# Fitting a nanobody to a bacterial CRM domain

Let's begin with a leucine. It sits on a helix of our target, a bacterial CRM domain-containing protein, and the first two binding loops of our nanobody gather around it.

Here is the target: MTLNKAQLKTLKQLSHHLEPIILMGGKGLTEAVHKEIDLALDSHELIKIKLSSKEKAEKELLAETICKKHDATLIAQIGHVITIYRKSQKPSDSEGA

And here is the starting nanobody: QVQLQESGGGLVQPGGSLRLSCSASGSSISDYIMGWYRQALGKQRELVANILNRGTTYYIDSVKGRFTISRDNAKNMVYLQMNSLKPEDTAVYFCNALDIRPGRSEEGAQYWGQGTQVTVSS

Here is the predicted structure of the unmutated complex.
């Protein structure tokens, strides 16, 4: 199932001023990068990732792979940066023990 | 399924401050993107600010730096701190909850409060 226009518009607005917090290096989608993405989605739900590739087809494959692996929704892709969303399953950092 | 009730509106002089509150019941706001919208007389309702569950915010340019949206999920409350108020901020302010689950219609994904009047007048 997909997000409706109001949901997508709102998430795009929320993402407008975000800076990428995950910058992929030359080694691409390593296990370490996947762990970073998962933690970032749990912490922020809405994140930007700067992809390591300049090639259009490779960027599309990376975006698809990331979203499938992490059960995330692609919100936007502009140049080398993708915006993805996943509702957090974990309690907030303010939860007690 | 969430019910929203705004409070804290009123009359204030230009340059003044107000804090709006939105009390939610029926569901936890942690399941929603929360927002404030406003509607001035004779105009369409417009977004003012949104806040994601984990604290990411968005503001329209005309209020950025003057307004602050916040949420307290434990109390099921959302706030709008409005500083440096201007006459053009005069409007009815509405709290909004957006359900982010896929497959929802636009109308079925949103819940609205009844609104609170803010009037900025010298």
């Amino acid at each position: 199932m997909t997000l409706n226009k109001a949901q997508l518009k709102t998430l795009k607005q929320l993402s407008h001023h975000l800076e990428p917090i995950i910058l992929m290096g030359g080694k691409g989608l390593t296990e370490a990068v996947h762990k970073e993405i998962d933690l970032a989605l749990d912490s922020h739900e809405l994140i930007k990732i700067k992809l390591s590739s300049k090639e259009k087809a490779e960027k599309e494959l990376l975006a698809e792979t990331i979203c499938k692996k992490h059960d995330a929704t692609l919100i936007a892709q502009i140049g080398h940066v993708i915006t993805i969303y996943r509702k957090s399953q974990k309690p907030s950092d303010s939860e007690g023990a | 399924q969430v019910q929203l009730q705004e409070s804290g509106g009123g009359l204030v002089q230009p340059g003044g401050s107000l804090r709006l509150s939105c009390s939610a019941s029926g569901s936890s706001i942690s399941d929603y993107i929360m927002g404030w919208y406003r509607q001035a007389l004779g105009k369409q309702r417009e977004l003012v600010a949104n806040i994601l569950n984990r604290g990411t915010t968005y503001y329209i340019d005309s209020v950025k730096g003057r307004f602050t949206i916040s949420r307290d999920n434990a109390k099921n409350m959302v706030y709008l701190q409005m500083n440096s108020l201007k006459p053009e901020d005069t409007a009815v302010y509405f709290c909004n909850a957006l359900d982010i689950r896929p497959g929802r219609s636009e109308e079925g994904a949103q819940y609205w409060g009844q609104g609170t009047q803010v009037t900025v007048s010298s």

That leucine is the target's Leu14; numbering runs sequentially along each chain, with no antibody scheme. Every structure and outcome here is computed rather than measured. We compare each mutant with the best so far, the working design.

## I33S

The binder's Ile33, in CDR1, rests against the target's Thr10, Leu11 and Leu14. Introducing I33S greatly decreases predicted affinity. The mutant cannot be placed reliably on the target, but a small polar serine presumably leaves that hydrophobic patch uncovered. We keep isoleucine.

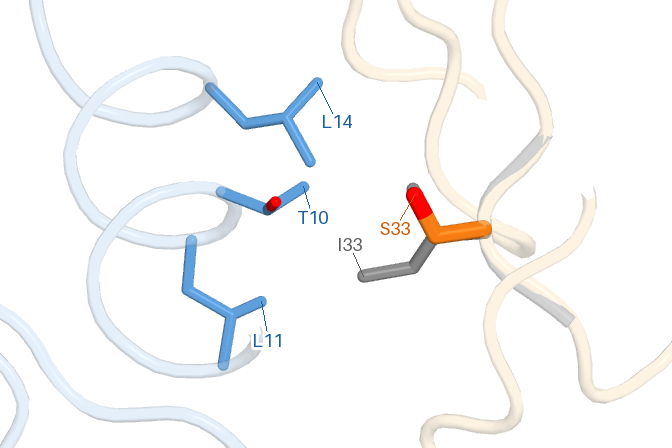
I33S, laid onto the earlier design's pose, beside Thr10, Leu11 and Leu14, with the old side chain gray, the new one orange and target residues blue. Each close-up shows one of several predicted models, with close polar atoms joined by dashes; a bond that most other predictions lack is treated as absent in the text.

## N50Y

In CDR2, the binder's Asn50 also touches the target's Leu14. Carrying N50Y, the nanobody is predicted to be a far weaker binder. Again no trustworthy complex emerges; perhaps there is no room for a ring here. Asparagine stays.

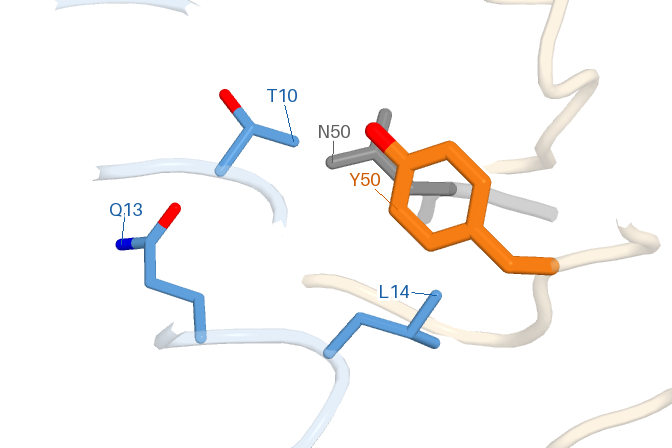
N50Y with the target's Thr10, Gln13 and Leu14.

## A109S

Over in CDR3, the binder's Ala109 only grazes the target's Asn4 and Gln7. In the A109S variant, predicted recognition of the target improves. The new hydroxyl hydrogen-bonds to Asn4, and the binder's Glu106 reaches the target's Lys5. A small polar group likely helps anchor the loop, and this becomes our working design.

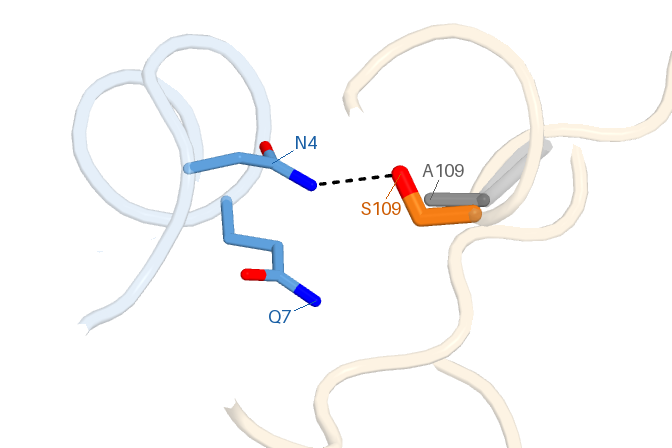
A109S with the target's Asn4 and Gln7.

## G103S

The binder's Gly103, also in CDR3, makes a backbone-to-backbone hydrogen bond with the target's Thr2. The thing to know about G103S is that it weakens the modelled interaction. That bond goes, as does the one from the binder's Arg104 backbone to the target's Asn4. The loop may need glycine's flexibility, so we keep it.

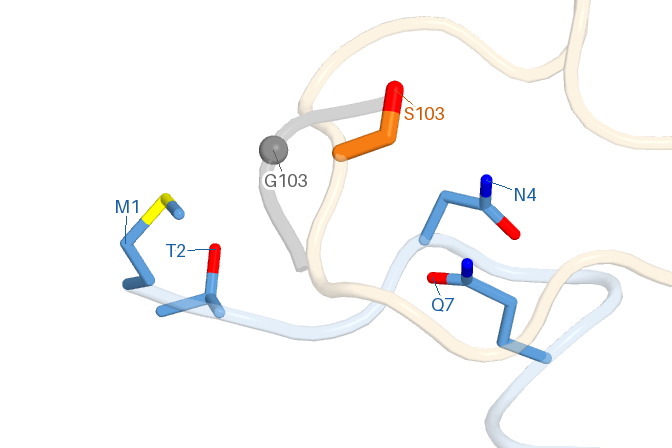
G103S with the target's Met1, Thr2, Asn4 and Gln7.

## L98T

The binder's Leu98, early in CDR3, lies against the target's Gln7 and Thr10. The binder with L98T is expected to bind much less avidly. Threonine hardly reaches either residue, and the binder's Ile100 slips off the target's Gln7 and Leu11 toward Lys87. Leucine's length probably seats the loop on the helix, and it stays.

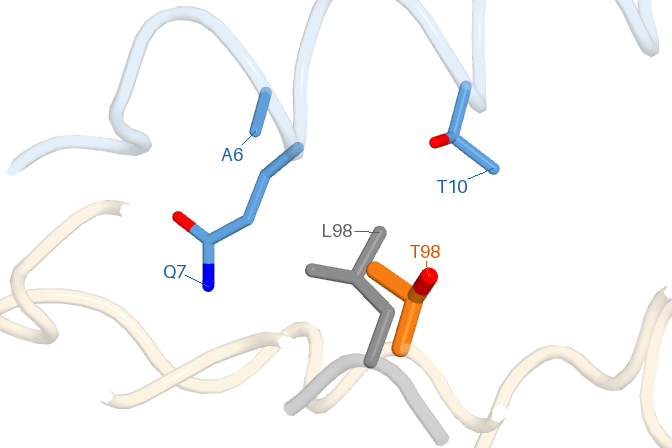
L98T with the target's Ala6, Gln7 and Thr10.

## T56D

The binder's Thr56, in CDR2, brushes the target's Leu14 and Leu18. For this binder, T56D hinders predicted binding. Aspartate gains a hydrogen bond to the target's His44, but the binder's Arg54 loses one to Ser88. A charge beside leucines may cost more than the new bond repays. We set it aside.

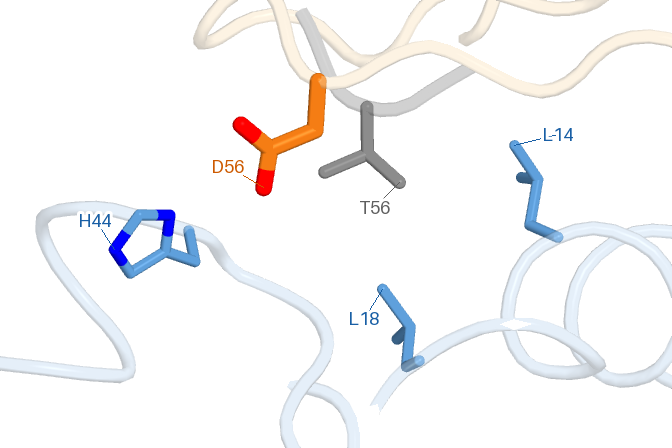
T56D with the target's Leu14, Leu18 and His44.

## L52F and R54P

In CDR2, the binder's Leu52 touches the target's Leu14 and Leu46. Its Arg54 lies along target residues Ser43, His44 and Glu45, hydrogen-bonding to Ser88, Ser92 and the Lys90 backbone. Introducing L52F and R54P sharply decreases computed affinity.

The nanobody shifts: phenylalanine sits on Glu45 and Leu46, proline makes none of arginine's hydrogen bonds, and the binder's Asp31 loses its salt bridge to the target's Lys87. Either replacement could be responsible, and we keep neither.

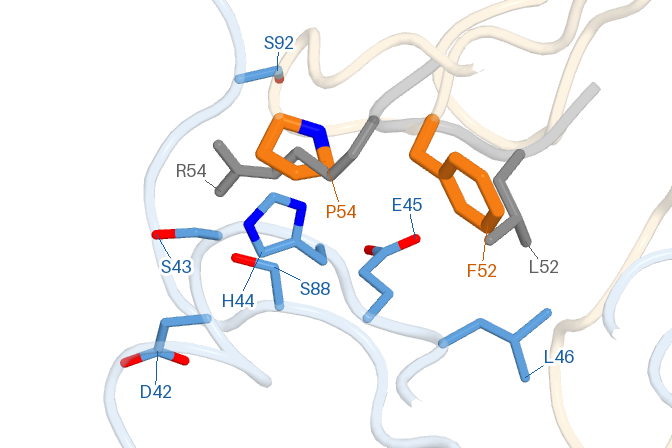
L52F and R54P with the target's Asp42 through Leu46, Ser88 and Ser92.

## S30T

The binder's Ser30, in CDR1, just skims the target's Lys87. Carrying S30T, the nanobody is predicted to bind about as well as the working design. Threonine is equally peripheral, so its extra methyl apparently has little to do. The working design stands.

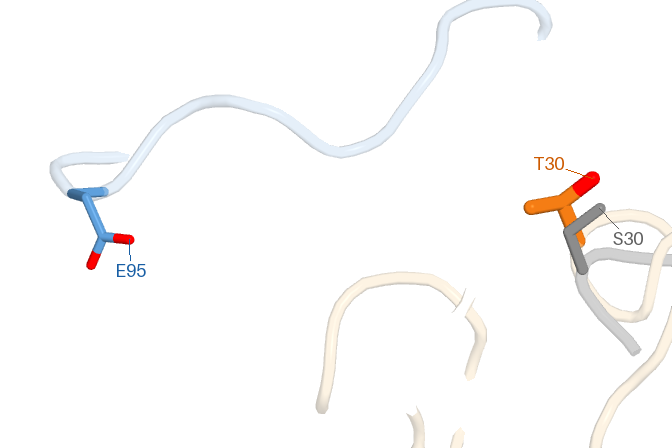
S30T with the target's Glu95.

## S30T and T56I

Now S30T comes with a replacement at the binder's Thr56, that light contact with the target's Leu14 and Leu18. In the S30T and T56I variant, predicted recognition improves. Thr30 stays marginal, while Ile56 nestles among the target's Leu14, Leu18, His44 and Leu46. Since S30T alone made little difference, the gain likely comes from isoleucine filling this largely hydrophobic hollow. Both enter the working design.

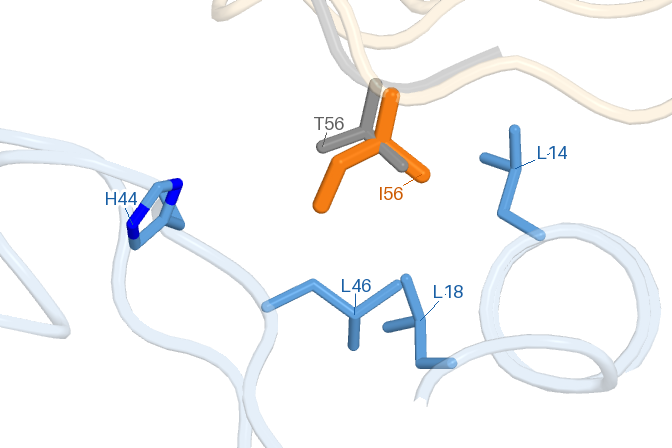
T56I with the target's Leu14, Leu18, His44 and Leu46.

## R54G and R104T

The binder's Arg54 now hydrogen-bonds to the target's Ser88 and Asp42 backbone while covering Ser43 through Glu45. Its Arg104 holds the target's Asn4 through the backbone. Together, R54G and R104T weaken the modelled interaction. Thr104 preserves the backbone bond, whereas Gly54 gives up nearly all of arginine's contacts. That points toward position 54, though this pair cannot prove it. Both arginines stay.

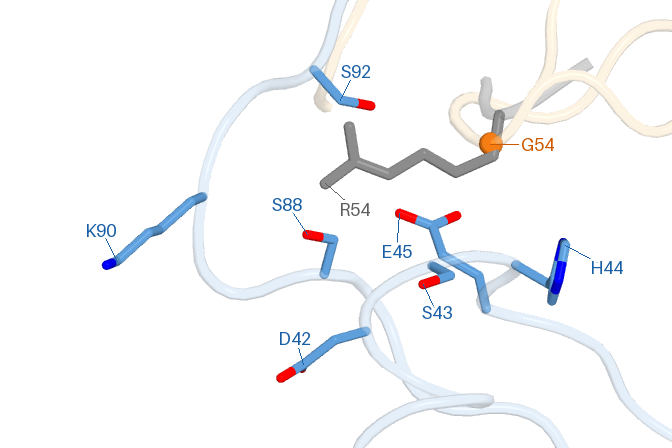
R54G with target residues including Asp42 through Glu45 and Ser88.

## N50A and L52I

The binder's Asn50 and Leu52 both meet the target's Leu14, and Leu52 here also reaches Leu46 and Tyr85. The binder with N50A and L52I is expected to bind less avidly. Both new residues still touch Leu14, but isoleucine misses Leu46 and Tyr85. Its earlier branching may shorten its reach, although alanine could also contribute. We take neither.

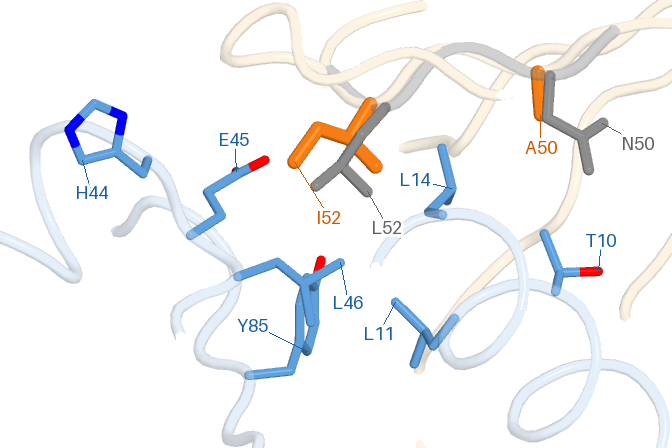
N50A and L52I with target residues including Leu14, Leu46 and Tyr85.

## I56V and S109H

The binder's Ile56 fills the hollow beside the target's Leu14, and its Ser109 hydrogen-bonds to the target's Asn4. For this binder, I56V with S109H severely hinders predicted binding. Valine holds only Leu18. Histidine loses the bond to Asn4, and so do the backbones of binder residues Arg104 and Ser105. Two anchors seem to loosen at once, so we cannot divide the blame. Both replacements are dropped.

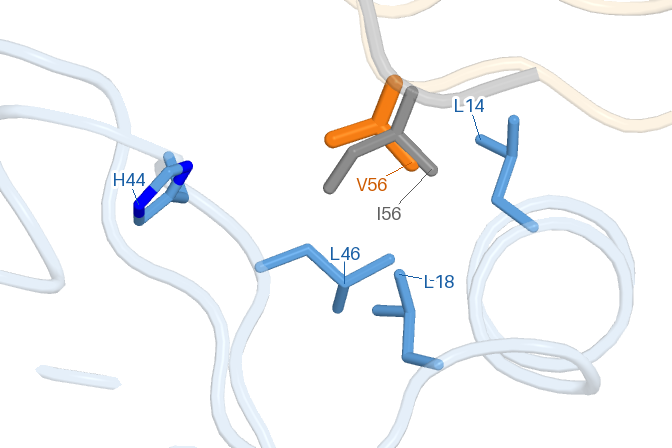
I56V with the target's Leu14, Leu18, His44 and Leu46.

## Y58T and G103A

The binder's Tyr58, in CDR2, covers the target's Gln13, Leu14 and His17, while its Gly103 bonds to the target's Thr2. Introducing Y58T and G103A decreases predicted affinity. Threonine gains a hydrogen bond to the Gln13 backbone but leaves His17. With alanine, the Thr2 bond and the Arg104 bond to Asn4 vanish, as they did with serine. That again suggests a need for glycine, though losing the ring may matter too. We keep neither.

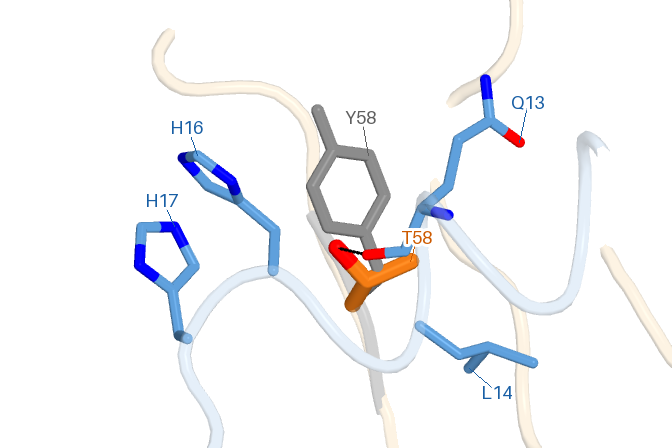
Y58T with the target's Gln13, Leu14, His16 and His17.

## Q110L

The binder's Gln110, late in CDR3, has only a glancing contact with the target's Ala6. Carrying Q110L, the nanobody is predicted to be essentially no different a binder. Leucine comes no closer, so it probably has little to bury itself against. Glutamine stays.

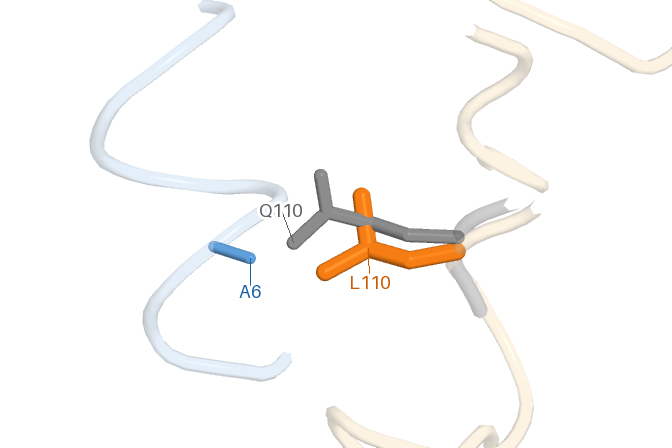
Q110L with the target's Ala6.

## I100M

The binder's Ile100, in CDR3, touches the target's Leu11, Tyr85 and Lys87. In the I100M variant, computed recognition improves. Methionine keeps those partners and adds Gln7, perhaps because a longer, flexible chain fits the space better. Yet CDR3 loses hydrogen bonds to the backbones of the target's Thr2 and Ala6, and to Gln7, so contacts only partly explain the gain. Met100 joins the working design.

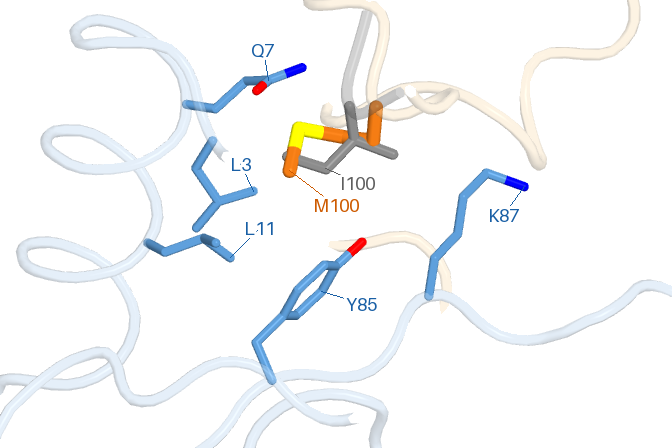
I100M with the target's Leu3, Gln7, Leu11, Tyr85 and Lys87.

## L52F

We return to the binder's Leu52, resting on the target's Leu14 and Leu46. The thing to know about L52F alone is that it weakens the predicted interaction. The ring touches more, adding Leu11, Glu45 and Tyr85. But the binder's Ile33 loses Leu11, and its Arg54 lets go of Asp42 and Ser43 while gaining a salt bridge to Glu45. The extra bulk seems to displace its neighbors, so leucine stays.

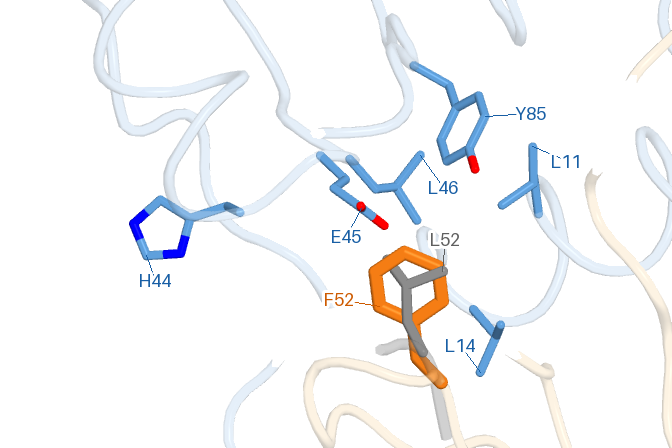
L52F with target residues including Leu11, Leu14, Glu45, Leu46 and Tyr85.

## L98F

The binder's Leu98 now lies against the target's Ala6, Gln7 and Thr10. The binder with L98F is expected to bind far less avidly. Phenylalanine keeps those partners, and some CDR3 hydrogen bonds return. However, the binder's Met100 loses the target's Tyr85 and Lys87, and its Ile33 loses Leu11. With threonine apparently too small and phenylalanine too large, we keep leucine.

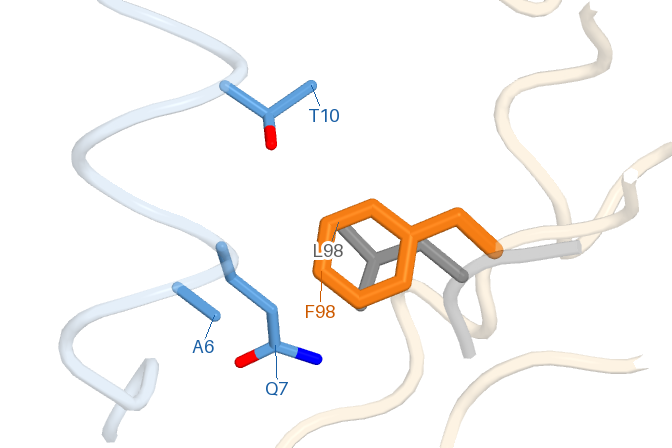
L98F with the target's Ala6, Gln7 and Thr10.

## What this target wants

The best design carries S30T, T56I, I100M and A109S. It is predicted to bind far better than the start, with a confidently modelled interface.

Here is its sequence: QVQLQESGGGLVQPGGSLRLSCSASGSSITDYIMGWYRQALGKQRELVANILNRGITYYIDSVKGRFTISRDNAKNMVYLQMNSLKPEDTAVYFCNALDMRPGRSEEGSQYWGQGTQVTVSS

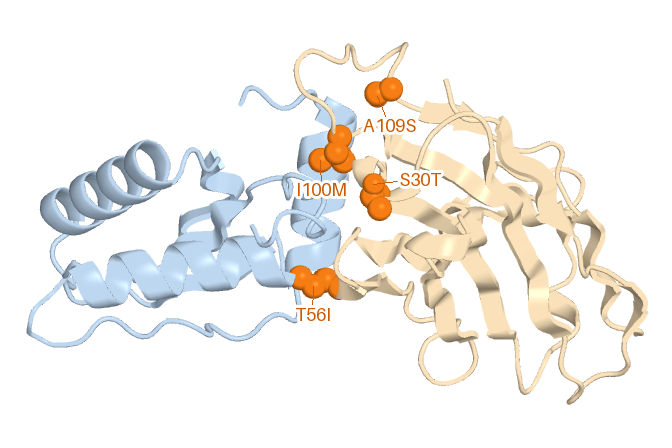
The final complex, target pale blue and binder pale orange, with side chains that differ from the start as orange spheres.

The predictions favor closely fitted aliphatic side chains around the target's Leu11, Leu14, Leu18 and Leu46: isoleucine at binder positions 33 and 56, and leucine at 52, with Asn50 and Tyr58 alongside. In CDR3, they favor Leu98 against the helix and a flexible Met100 reaching the target's Tyr85.

At the polar edges, they favor a small hydrogen-bonding side chain at binder position 109 for the target's Asn4, and glycine at 103. The best model also retains the binder's Arg54 along the target's Asp42 through Glu45, and its Asp31 paired with Lys87. Binder positions 30 and 110 seem indifferent to the replacements tried.

What the predictions discourage is an aromatic ring at binder positions 50, 52 or 98, a small polar residue at 33 or 98, and a negative charge at 56. An added contact appears to help only when the surrounding fit survives.